# Editing a minibinder against a pyridoxamine 5'-phosphate oxidase domain protein

The target is a pyridoxamine 5'-phosphate oxidase N-terminal domain-containing protein from Betaproteobacteria, and the sequence used may be one domain of it. The site spans helices, strands and loops, with hydrophobic side chains lying among acidic ones.

Target sequence: MSETTNFHSVISKLLGGQRIATLATVDDDGLPHASLVPFALLREQASLLIHVSALAPHFGYLKRQLQAAVLISKPETAGEEVHALPRLSIQADIEFIDRQSSDYAPARDAYVQRFPEAGFMTDLQDFAFVKIKPLSGRVVAGFGAARKLDQASLQAAIETS

Starting minibinder, 75 residues: NKKELTPEELEKFKEQLAYAVEWYRKEKGPDVPLEELLEEAEKMMDLLIMVVFGTGTIADENEEELKEFVREIAQ

Modelled complex:
Amino acid sequence: MSETTNFHSVISKLLGGQRIATLATVDDDGLPHASLVPFALLREQASLLIHVSALAPHFGYLKRQLQAAVLISKPETAGEEVHALPRLSIQADIEFIDRQSSDYAPARDAYVQRFPEAGFMTDLQDFAFVKIKPLSGRVVAGFGAARKLDQASLQAAIETS
Amino acid sequence: NKKELTPEELEKFKEQLAYAVEWYRKEKGPDVPLEELLEEAEKMMDLLIMVVFGTGTIADENEEELKEFVREIAQ
Repeated sequence: MSETTNFHSVISKLLGGQRIATLATVDDDGLPHASLVPFALLREQASLLIHVSALAPHFGYLKRQLQAAVLISKPETAGEEVHALPRLSIQADIEFIDRQSSDYAPARDAYVQRFPEAGFMTDLQDFAFVKIKPLSGRVVAGFGAARKLDQASLQAAIETS
Repeated sequence: NKKELTPEELEKFKEQLAYAVEWYRKEKGPDVPLEELLEEAEKMMDLLIMVVFGTGTIADENEEELKEFVREIAQ
């Protein structure tokens, strides 16, 4: 009896089980740039959340172009097949959260809940919270199990992760 | 290769570390042992470097200057 792939479950487990994403941005020369960023979930806003220092190169890249991609994957296991490693790719709009807006406190709370050790950083004035609002994506659940994702599917998975 | 900090970036990191040391001191109180404060300050410095640059590192000269700064402000 064949097993039915539950893409929603795979996506939700990646979002809830992984705490680091690859962030893809465009640098000042128009070239791709990649960095590792810790992320939290803004479940009620169906978005991802990152905390970015003005010292980080991608801070400026995000300010200039309010679009990015995010990749979240399971870690590889030595000796196991890697070509079907579970992973989620998201195309997103970016929004910097104003410290004075009503959105700031919920973002800080969500981030610190996931990363309590980073509490002191949320007080630093040259750090900003950045909301990652999904537009579309793709999930690989395993060999032969891949699917394009629309915005609604991504939003639903974030909300229930 | 390791990230070389500009003088402006280095100054920003020092400001962040000074805040981190005071944040820890407020949490633990005025009697926190110097050894503990230095140890935790280095952990907080490592965390800041990781968060800013992902899994990257900074140039050894920059790291040593930041460690020296931490020792100065912790006393």

All structures and outcomes here are computed predictions, not measurements, and real binding may differ. Each mutant is compared with the parent sequence, meaning the best design so far.

## 1. What does M44→T do in the second helix?

Binder M44 rests against target F120. The mutant is inferior by the score and is set aside. It cannot be placed reliably on the target, perhaps because threonine is too short and polar to cover the ring.

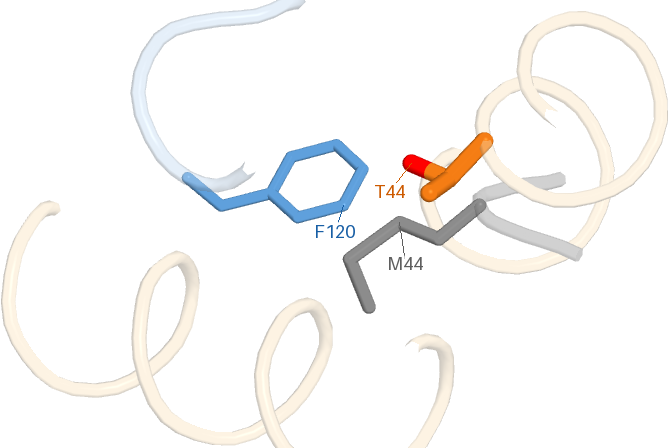
M44→T beside target F120, with the old side chain gray, the new one orange and the target blue. Only one of the repeated predictions is pictured each time, with dashes for its possible hydrogen bonds; the text follows the consensus of the predictions, so the two can differ.

## 2. Does L34→I matter?

Binder L34, earlier in helix 2, has no lasting contact with the target. The edit is predicted to be harmless but brings no gain, so leucine stays. Isoleucine is similarly hydrophobic and also remains out of the interface.

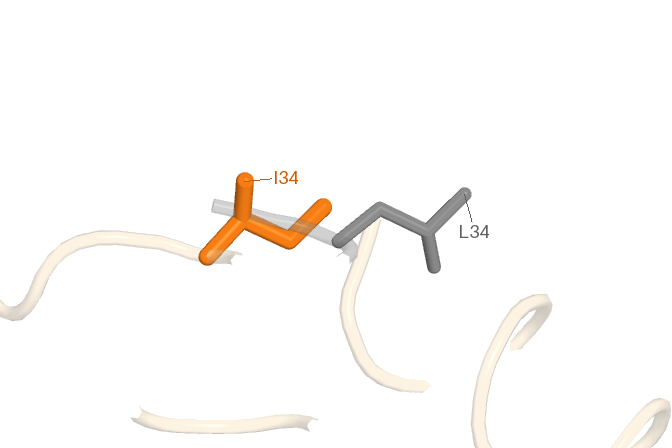
L34→I, with no target residue near enough to draw.

## 3. What comes of shortening an acid with E9→D?

Binder E9 lies in helix 1 and does not steadily engage the target. The mutant is level by the score and is not kept. Aspartate preserves the charge and only grazes target L55, while binder V51 gains contact with target F127 without evident benefit.

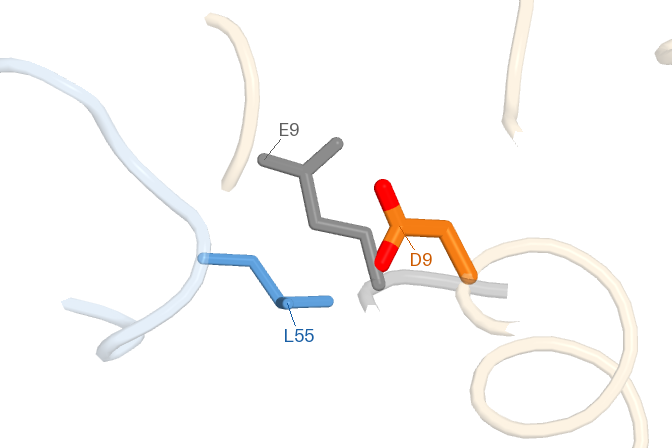
E9→D near target L55.

## 4. How does an aromatic ring fare in M44→F?

This edit again replaces the binder methionine that meets target F120. Binding is expected to be about as strong, and the parent sequence stands. Phenylalanine keeps that contact, and binder V51 reaches target F127. A sizeable hydrophobic ring can apparently do methionine's job.

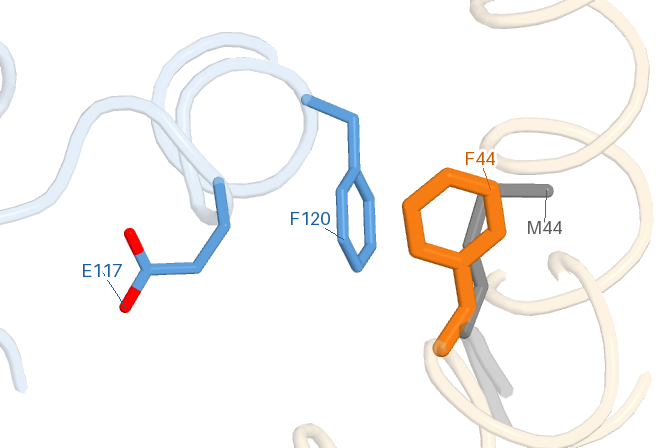
M44→F with target E117 and F120.

## 5. What about a ring nearby, with L48→F?

Binder L48, in helix 2, nestles against target F120 and M121. The edit is predicted to be very harmful and is dropped. No dependable binding arrangement emerges, which suggests that the space suits leucine but cannot take a broad, rigid ring.

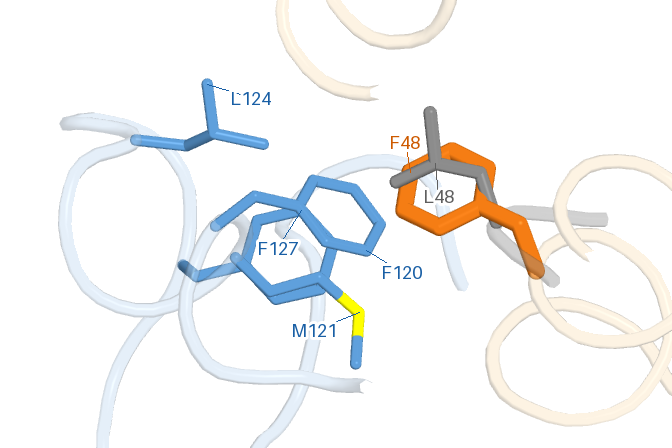
L48→F among target F120, M121, L124 and F127.

## 6. What does the added bulk of A20→I do?

Binder A20 points its methyl group from helix 1 at target F120. This mutant is expected to be a weaker binder, so alanine stays. Its position on the target is uncertain, but isoleucine plausibly crowds a close approach between the proteins.

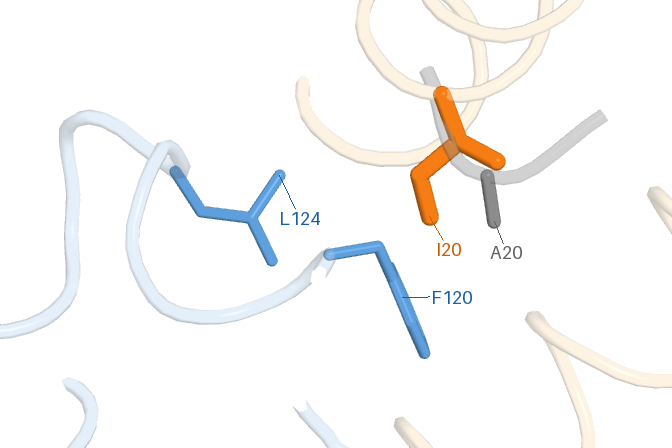
A20→I with target F120 and L124.

## 7. How does A20→S compare?

Here the same binder alanine, next to target F120, gains a hydroxyl group. By the score the mutant is inferior, and it is discarded. Again the modelled complex is unreliable. Serine may bury an unpaired hydroxyl or weaken the helix, so the position seems to need something both small and nonpolar.

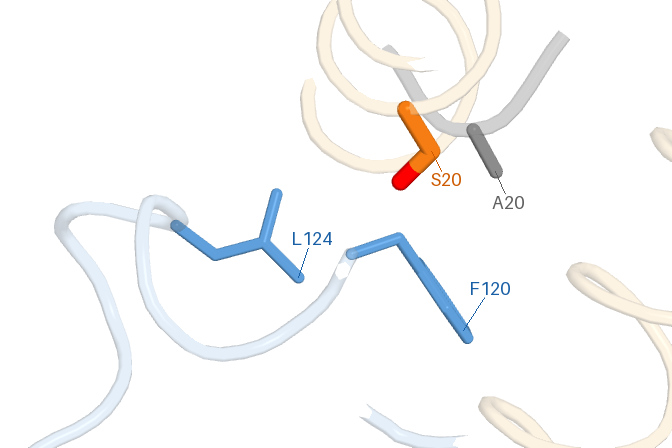
A20→S with target F120 and L124.

## 8. What happens with the branched side chain of M44→I?

Isoleucine replaces the binder methionine lying against target F120. The edit is predicted to be harmful and is not kept. The binder has no trustworthy placement. Since threonine also does poorly and phenylalanine is tolerated, the position probably needs reach, without branching next to the backbone.

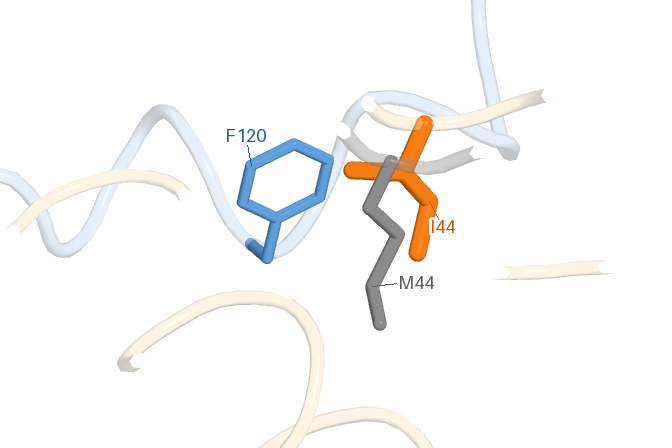
M44→I beside target F120.

## 9. What does Q16→Y change?

Binder Q16, in helix 1, touches target L124 and hydrogen-bonds to target D126. The mutant is far superior by the score and becomes the parent sequence.

Tyrosine retains the hydrogen bond and lies against target L55, L124, D126 and F127. Elsewhere, binder M50 meets target L36. The likely advantage is that the ring fills a hydrophobic space while the side chain still offers the acid a hydrogen-bond donor.

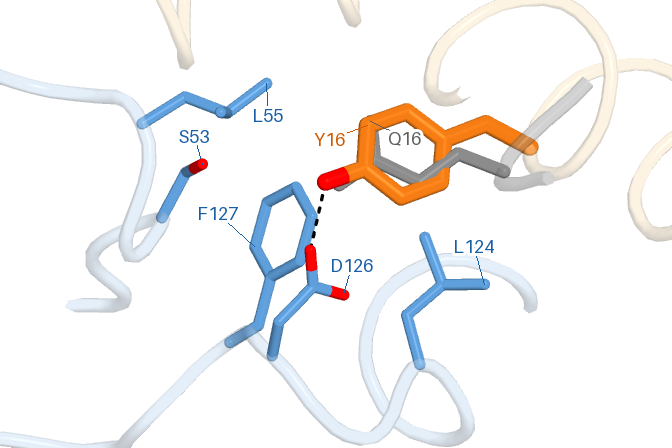
Q16→Y among target S53, L55, L124, D126 and F127.

## 10. How does the binder's loop respond to G56→K?

Binder G56, in the loop after helix 2, makes no consistent target contact. The mutant is expected to be a stronger binder, and the edit is carried forward.

Lysine only brushes target I20, but binder M44 gains target E117, and binder L47 gains target P38 and F115. Replacing a flexible glycine may steady the loop and help seat the neighboring helix.

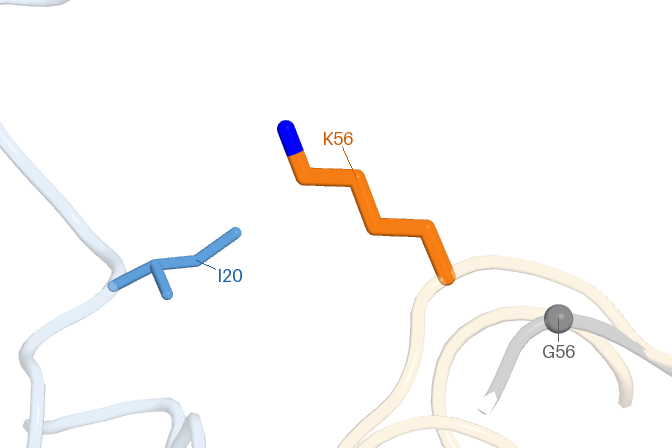
G56→K near target I20.

## 11. Does removing a hydroxyl with T55→V make a difference?

Binder T55 sits in the same loop without a steady partner on the target. The edit is predicted to be neutral, so threonine remains. The similarly shaped valine finds no partner either, and a new contact between binder M50 and target I20 brings no clear gain.

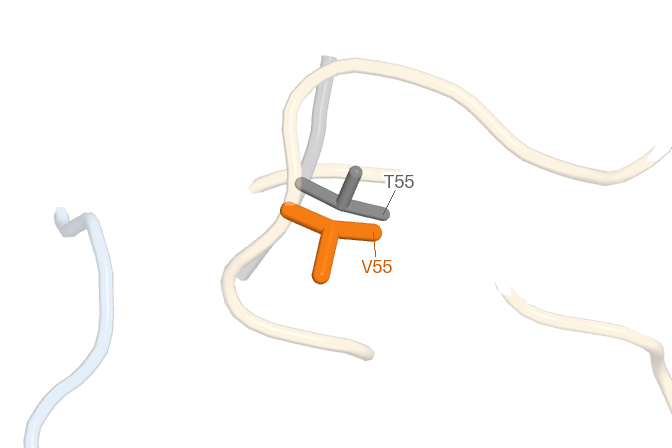
T55→V, with no target residue close enough to show.

## 12. What follows from the charge introduced by Y19→E?

Binder Y19, in helix 1, leans on target F120 and D123 and hydrogen-bonds to the latter. A much weaker binder is expected, and tyrosine is retained.

Glutamate touches only target L124, although binder K12 gains a salt bridge to target D126. That apparently cannot offset losing the ring and its hydrogen bond, and the new acid may also repel target D123.

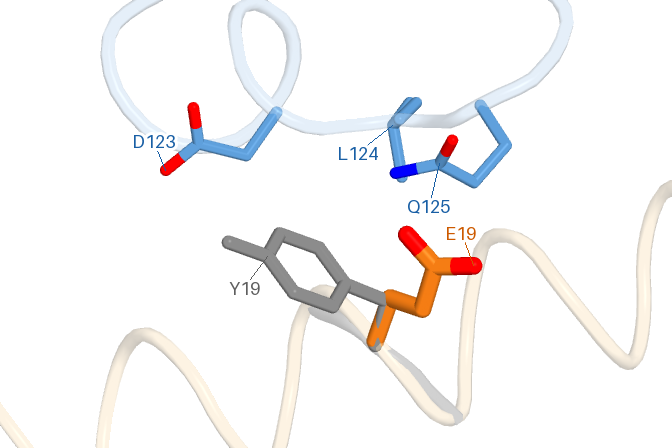
Y19→E with target D123, L124 and Q125, the old binder overlaid on the new pose.

## 13. What is the effect of F13→M?

Binder F13, in helix 1, touches target L55 in the starting design but has no stable contact in the parent sequence. The edit is predicted to be helpful and is adopted.

Methionine has no stable target contact either, though binder M50 picks up target I20. That contact also appears with T55→V without benefit, so the contacts do not explain this result.

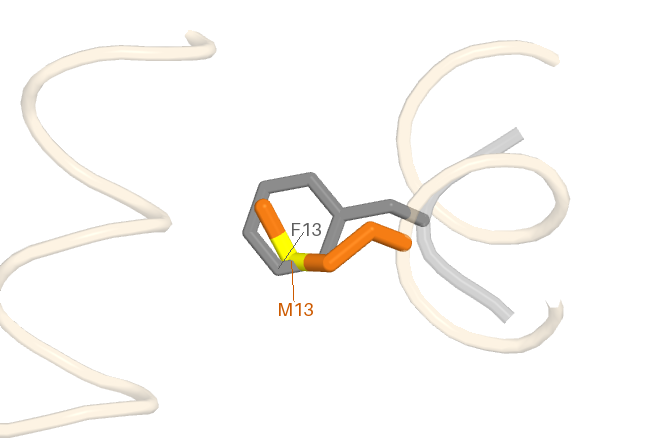
F13→M, with no target residue within drawing distance.

## 14. How does M50→F sit against the target's strands?

Binder M50, late in helix 2, lies across target I20, L36 and P38. The mutant is far inferior by the score and is rejected.

Phenylalanine reaches the same residues, but target L36 loses its backbone hydrogen bond with binder G54 and its contact with binder K56. The stiff ring may push the binder's loop off the strand.

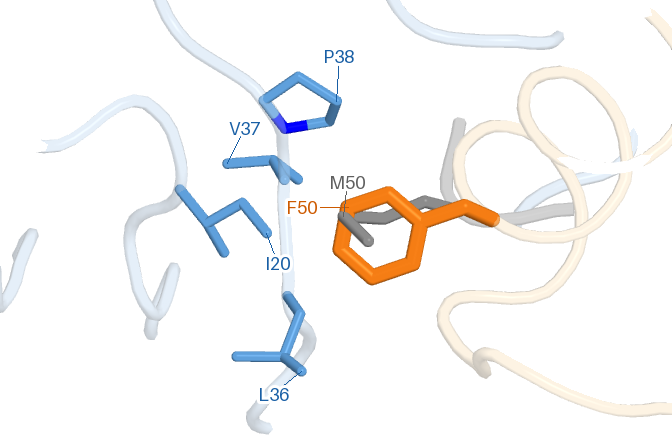
M50→F with target I20, L36, V37 and P38.

## 15. What does trimming a lysine with K43→S do?

Binder K43, in helix 2, makes only glancing contact with target E117. Predicted binding is essentially unchanged, and the parent sequence stays. Serine skims the same residue, suggesting that the opposite charges contribute little here.

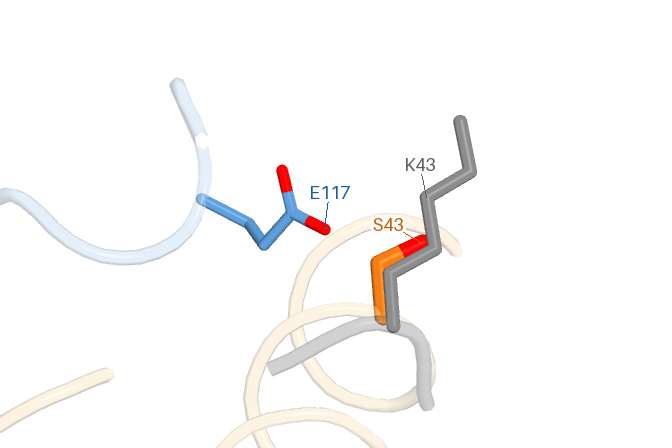
K43→S near target E117.

## 16. How does M50→W fare?

Tryptophan replaces the binder methionine that spans target I20, L36 and P38. This edit is predicted to be very harmful and is left behind.

The new ring keeps target I20 and P38 but misses L36. Binder M44 also loses target E117, and binder L47 loses target P38 and F115. As with phenylalanine, aromatic bulk seems to displace neighboring contacts that flexible methionine allows.

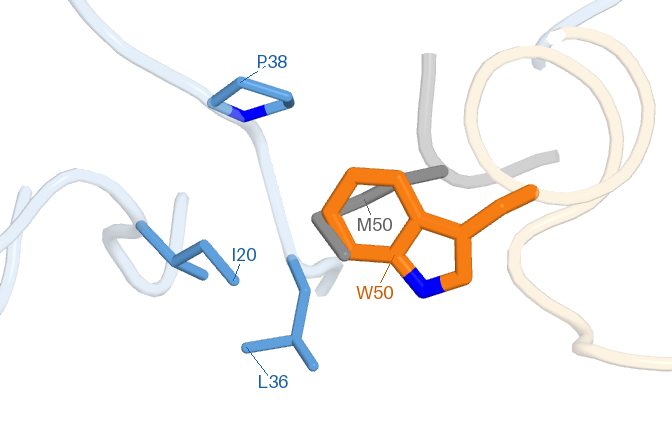
M50→W with target I20, L36 and P38.

## 17. What does V52→F do at the end of helix 2?

Binder V52 fits against target S53, L55 and F127. The mutant is expected to be a far weaker binder, so valine stays.

Phenylalanine holds target S53 and L55 but loses F127. Binder L48 also parts from target F127, and binder V51 from target M121. The larger side chain probably props the helix away from the surface.

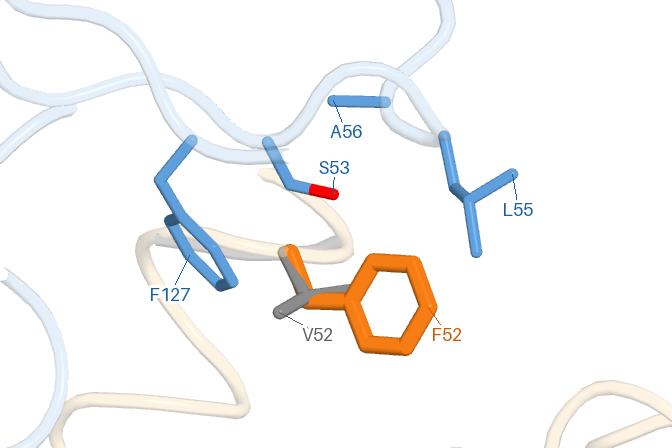
V52→F among target S53, L55, A56 and F127.

## Which design ranks highest, and what does this target want?

The best design is mutant 13, which carries Q16→Y, G56→K and F13→M. It is far superior to the start by the score, and its interface is predicted with confidence.

Final sequence: NKKELTPEELEKMKEYLAYAVEWYRKEKGPDVPLEELLEEAEKMMDLLIMVVFGTKTIADENEEELKEFVREIAQ

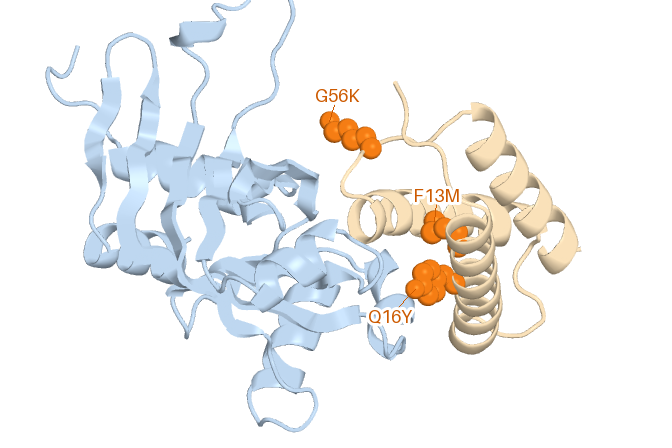
The final complex, with the target pale blue, the binder pale orange and the side chains that differ from the start as orange spheres.

The predictions favor a closely fitted hydrophobic face over target F120, M121, L124 and F127, with hydrogen bonds to the adjacent acids. In helix 1, binder Y16 and Y19 supply both features, bonding to target D126 and D123 respectively. Binder A20 is best left small and nonpolar, while the untested binder W23 covers target G119 and F120.

In helix 2, they favor methionine or phenylalanine at binder position 44, leucine at 48, flexible methionine at 50 and compact valine at 52. Binder L47 and V51 add broad hydrophobic contact, though neither is varied. In the loop, binder G54 bonds to the backbone of target L36, and lysine is preferred to glycine at 56. Methionine is favored at binder position 13 for reasons that remain unclear, while the edits tried at 9, 34, 43 and 55 matter little.

The binder changes that the predictions advise against are aromatic rings at 48, 50 and 52, short branched side chains at 44, added bulk or polarity at 20, and an acid at 19.